Engineer: A lone methionine sits among the loops of a highly charged site on our target, FmdE, from the molybdenum formylmethanofuran dehydrogenase operon of Thermodesulfobacteriota.

The target sequence is: MTEEQQARDQYAILLEEAGRFHGDICGGIQIGTRMTMCALRKLGIADPKGADGKKLMVFVEIDRCATDAIMALTGCRPGKRTMKVLDYGKMAATFVNLETEKAVRVTVKHKREDGEDGGSETDFGGLSEEKLLSVTEVEVPLRSEDMPGKPVRRCRCALCGEDVLDGREMNGEGATLCRPCFEKKKYYCVKTEG

The starting 94-residue minibinder is: GQRPLTPEERRRKLAEYVEAREVLEDYVRHIREEGERLAARGERAPEDTREEWRSDLEILAIYFKGIGRRLGAAYGAEADRITAALVAEVAPFL

Analyst: Every structure here, and every gain, loss or tie, is a computational estimate rather than a measurement.

Engineer: Where does the binder variant with Lys13 to Ala and Glu19 to Gln stand against the start?

Analyst: Behind it in predicted binding. Both mutations remove salt bridges from the first helix: Lys13 pairs with target Glu101, and Glu19 with target Arg153. The variant has no reliable pose, and neither loss can be blamed alone.

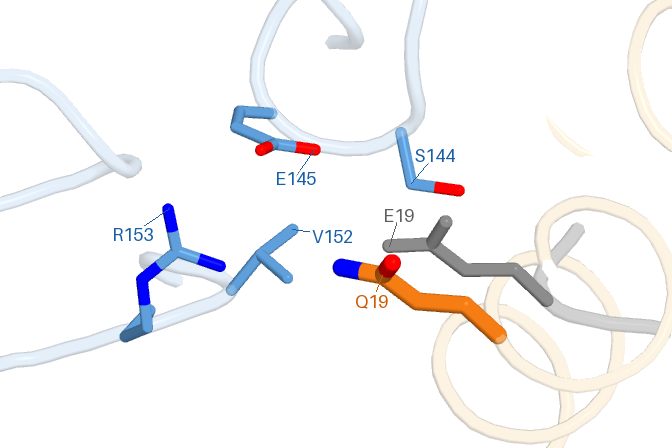
Glu19 to Gln, with the old side chain gray, the new one orange, and target Ser144, Glu145 and Arg153 blue. Dashes in these pictures mark polar contacts in a single prediction; only those that persist from model to model count as bonds in the text.

Engineer: Do Lys13 to Tyr, Glu19 to Arg and Ile62 to Val make a weaker binder?

Analyst: Yes, it is predicted to be weaker. The same bridging residues go, and Ile62, which rests against target Lys54, Leu98 and Glu99, is shortened. The modelled placement is too uncertain to show new contacts.

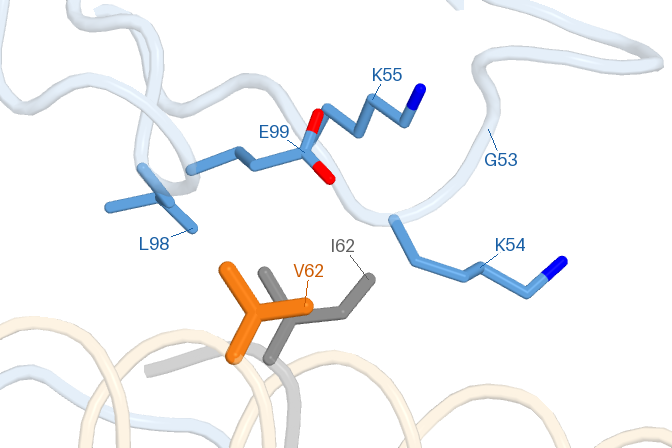
Ile62 to Val, with target Lys54, Lys55, Leu98 and Glu99.

Engineer: Does the Glu58 to Val variant bind less well?

Analyst: Yes, far less well, by prediction. Glu58, on the second helix, lies against target Lys54. Valine yields no dependable complex; perhaps a wholly nonpolar side chain suits this charged neighbor poorly.

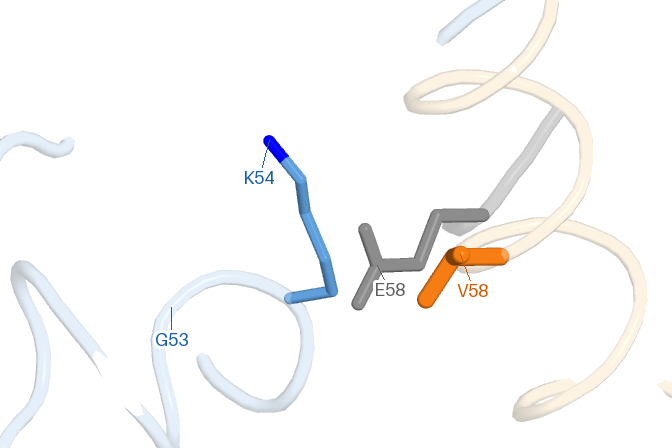
Glu58 to Val, with target Gly53 and Lys54.

Engineer: Which direction does binding move with Glu58 to Thr?

Analyst: Upward in the prediction, making this the current lead. Threonine keeps the contact with target Lys54, and binder Ile62 now also reaches target Lys55. Threonine is shaped much like valine, so its hydroxyl may be what separates them.

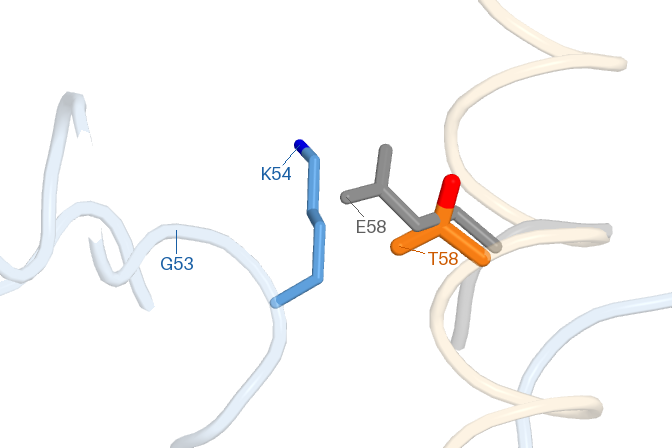
Glu58 to Thr, with target Gly53 and Lys54.

Engineer: What is the expected outcome of Glu19 to Lys with His30 to Tyr?

Analyst: Probably improved binding, and both carry forward. Position 19 still touches target Ser144 but swaps its salt bridge from target Arg153 to Glu145, accepting like charges nearby at Arg143 and Arg153. Tyr30 leans on target Lys150, as histidine does. Either mutation could be responsible.

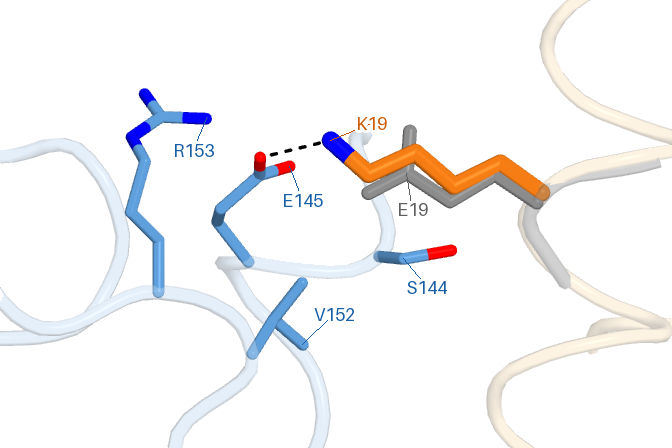
Glu19 to Lys, with target Ser144, Glu145 and Arg153.

Engineer: Does Asp56 to Asn lose or gain affinity against the current lead?

Analyst: It loses predicted affinity. Aspartate touches target Gly149, while asparagine touches Pro148 as well, so the contacts don't explain the drop. The negative charge may matter.

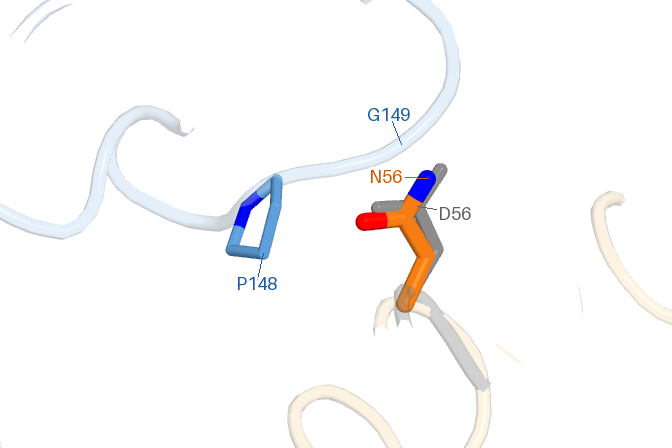
Asp56 to Asn, with target Pro148 and Gly149.

Engineer: Where does a variant with Asp56 to His, Ile59 to Met and Arg70 to Asn stand?

Analyst: Far behind the current lead, as computed. His56 adds target Pro148, Met59 adds target Thr82, and Asn70 stays against target Glu101. However, two charges vanish, and binder Gln2 loses its hydrogen bond to the target's Thr100 backbone. Touching more residues need not mean fitting better.

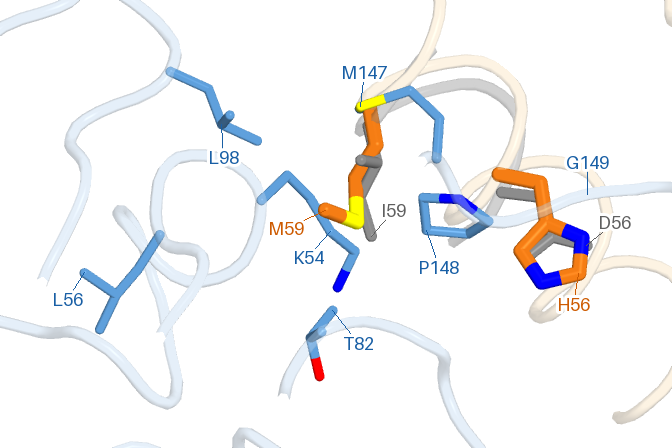
Ile59 to Met and Asp56 to His, with target Lys54, Thr82, Pro148 and Gly149.

Engineer: Is the binder weaker with Lys19 to Arg, Tyr27 to Phe and Tyr30 to Arg?

Analyst: Yes, much weaker in the model. Arg19 keeps the bridge to target Glu145 but leaves Ser144. Phe27 lacks tyrosine's steady contact with target Gly149 and Lys150, and Arg30 only grazes that lysine. Together they appear to loosen the hold on this loop.

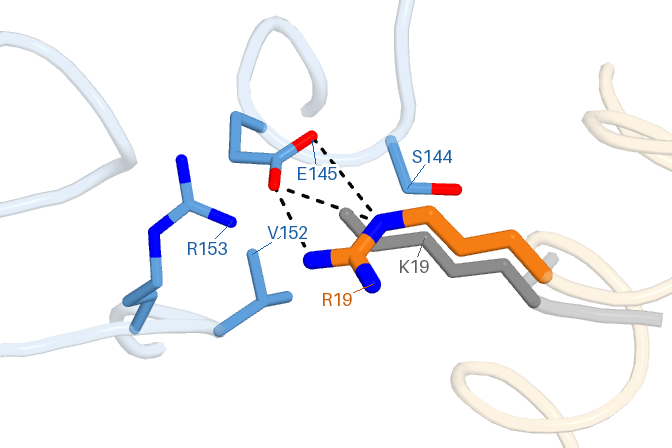
Lys19 to Arg, with target Ser144, Glu145 and Arg153.

Engineer: Does the variant with Tyr30 to Arg and Ile67 to Ser bind less well?

Analyst: Yes, predicted binding falls sharply, with no trustworthy pose. Arginine replaces a ring beside target Lys150 with a like charge. Ile67 scarcely meets target Glu101, so serine might instead disturb the binder's own packing.

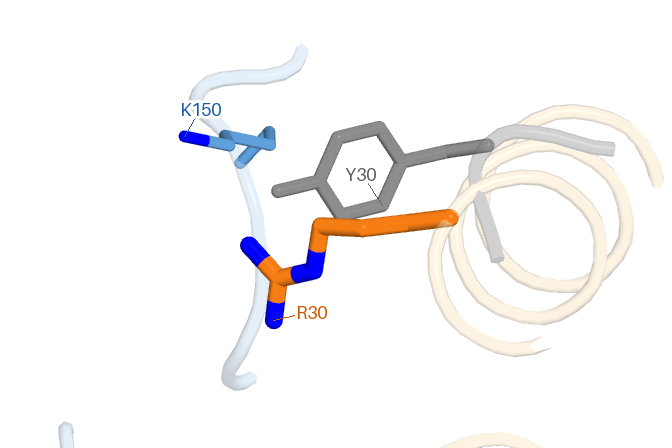
Tyr30 to Arg, with target Lys150.

Engineer: Which way does binding move with Tyr27 to His, Gly66 to Asn and Arg69 to Lys?

Analyst: Steeply downward, as modelled. Asn66 gains hydrogen bonds to the target backbone at Leu98 and Glu99, and binder Glu52 pairs with target Lys80. But His27 lets go of target Gly149 and Lys150, Lys69 lacks arginine's backbone bond to target Glu99, and binder Gln2 and Lys13 lose their links to target Thr100 and Glu101. The whole binder may shift.

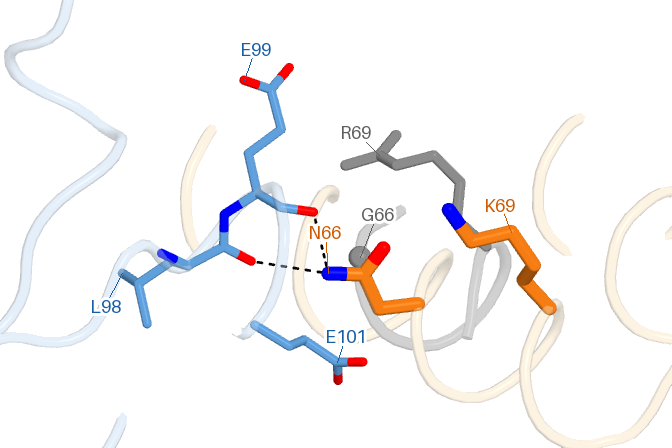
Gly66 to Asn and Arg69 to Lys, with target Leu98, Glu99 and Glu101.

Engineer: What is expected from Ala15 to Arg with Lys19 to Glu?

Analyst: Greatly diminished binding is expected. Position 15 has no lasting target contact either way. Glu19 turns the bridge with target Glu145 into a like-charge encounter, and binder Glu16 loses contacts with target Arg143 and Ser144. The charge reversal is the likelier cause, though it isn't isolated.

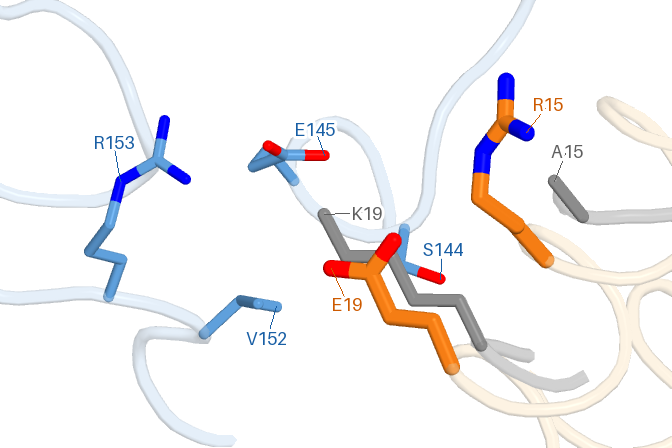
Lys19 to Glu and Ala15 to Arg, with target Ser144, Glu145 and Arg153.

Engineer: Is affinity lost or gained with Glu22 to Arg, Ile59 to Thr and Gly66 to Ala?

Analyst: Predicted affinity is gained, and all three join the current lead. Thr59 stays against target Pro148 and hydrogen-bonds to the Lys54 backbone, which isoleucine's side chain cannot do. Ala66 settles on target Glu99, which glycine only brushes, and binder Arg70 gains a bridge to target Glu101. Position 22 remains without steady contact. The credit can't be divided.

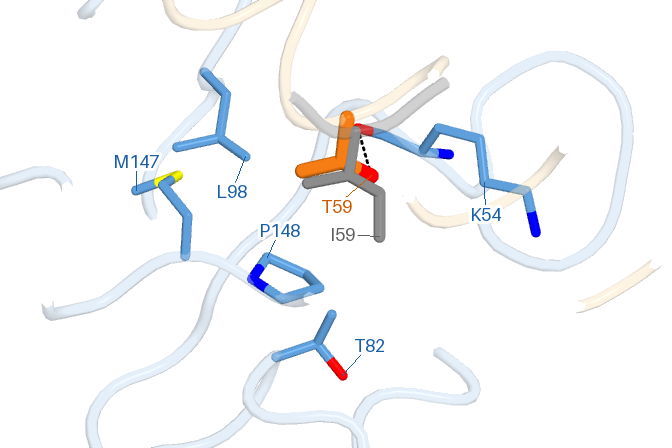
Ile59 to Thr, with target Lys54, Met147 and Pro148.

Engineer: Where does Gln2 to Arg stand against the current lead?

Analyst: About level in predicted binding, so glutamine stays. Arginine keeps the backbone bond to target Thr100 and bridges to target Glu101, but binder Arg70 loses its own bridge there. The exchange seems to cancel out.

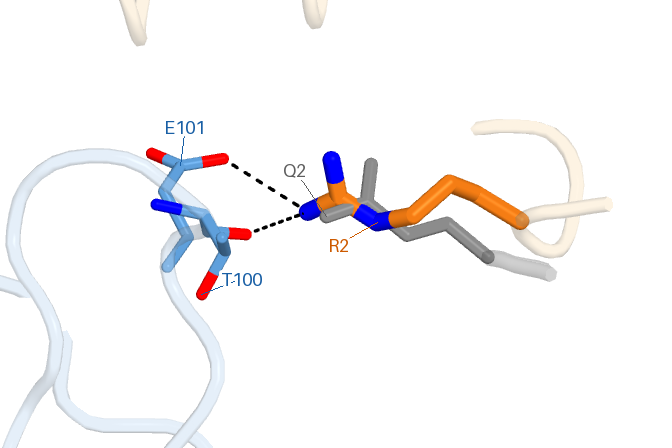
Gln2 to Arg, with target Thr100 and Glu101.

Engineer: Does Tyr63 to Arg weaken the binder?

Analyst: Yes, greatly, according to the prediction. Tyrosine lies against target Leu142, Arg143, Ser144 and Met147, and hydrogen-bonds to the Leu142 backbone. Arginine keeps that bond and adds one to Ser144, but leaves Arg143, while binder Glu16 and Thr59 lose hydrogen bonds. The ring probably supplies a shape that a flexible chain cannot.

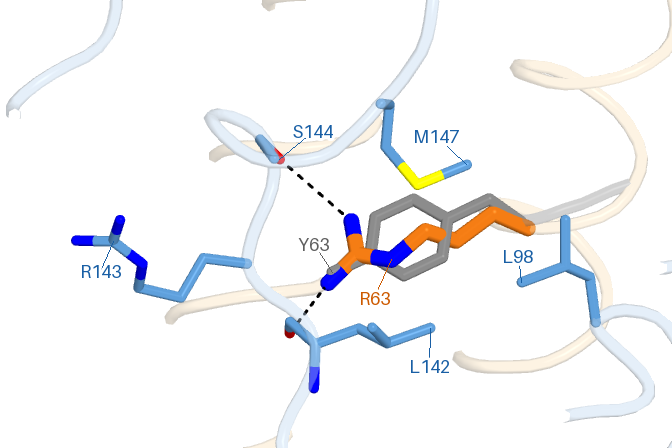
Tyr63 to Arg, with target Leu142, Arg143, Ser144 and Met147.

Engineer: Does the variant with Glu16 to Ile, Tyr30 to Trp and Ala66 to Leu bind less well?

Analyst: Yes, computed binding is far poorer, and no convincing pose emerges. Isoleucine cannot replace Glu16's hydrogen bonds to target Ser144, tryptophan removes a tyrosine bonded to target Lys150, and leucine may crowd target Glu99. Any of these could contribute.

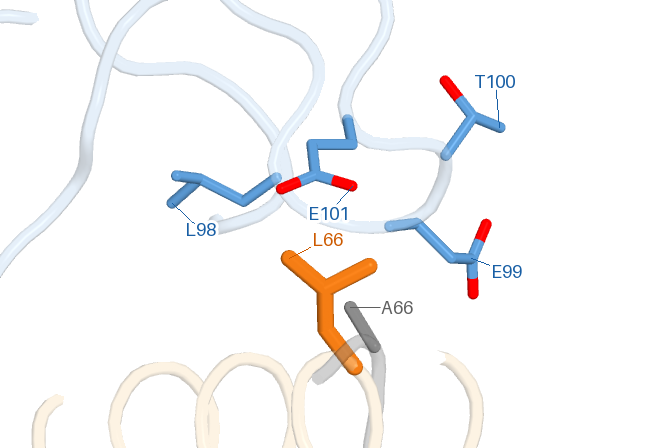
Ala66 to Leu, with target Leu98, Glu99, Thr100 and Glu101.

Engineer: Which design is best overall?

Analyst: The current lead, predicted to bind far better than the start, with a confidently modelled interface. It carries Glu19 to Lys, Glu22 to Arg, His30 to Tyr, Glu58 to Thr, Ile59 to Thr and Gly66 to Ala.

Its sequence is: GQRPLTPEERRRKLAEYVKARRVLEDYVRYIREEGERLAARGERAPEDTREEWRSDLTTLAIYFKAIGRRLGAAYGAEADRITAALVAEVAPFL

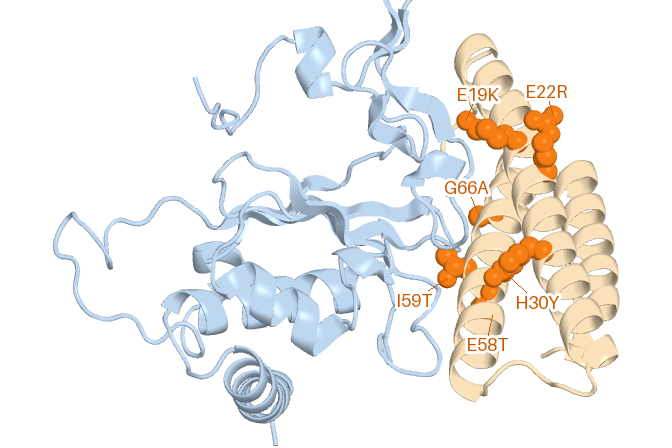
The final complex, with the target pale blue, the binder pale orange, and side chains that differ from the start as orange spheres.

Engineer: What does this target want from a binder?

Analyst: On the binder's second helix, the predictions favor aromatic Tyr63 against target Leu142 and Met147, small polar Thr58 beside target Lys54, and acidic Asp56 by target Gly149. Single mutations support those three. Combined mutations suggest Thr59 for the target's Lys54 backbone, compact Ala66 at target Glu99, Lys19 opposite target Glu145, and tyrosines at 27 and 30 along target Lys150.

The modelled interface also uses binder Glu16 at target Ser144, Ile62 against target Leu98, Arg69 at the target's Glu99 backbone, and Lys13 and Arg70 around target Glu101.

The predictions argue against binder Val58, Asn56 and Arg63 and, less certainly, against Glu19, Arg30, larger residues at 66 or replacing Tyr27. They favor adding polar contacts where the existing ones survive.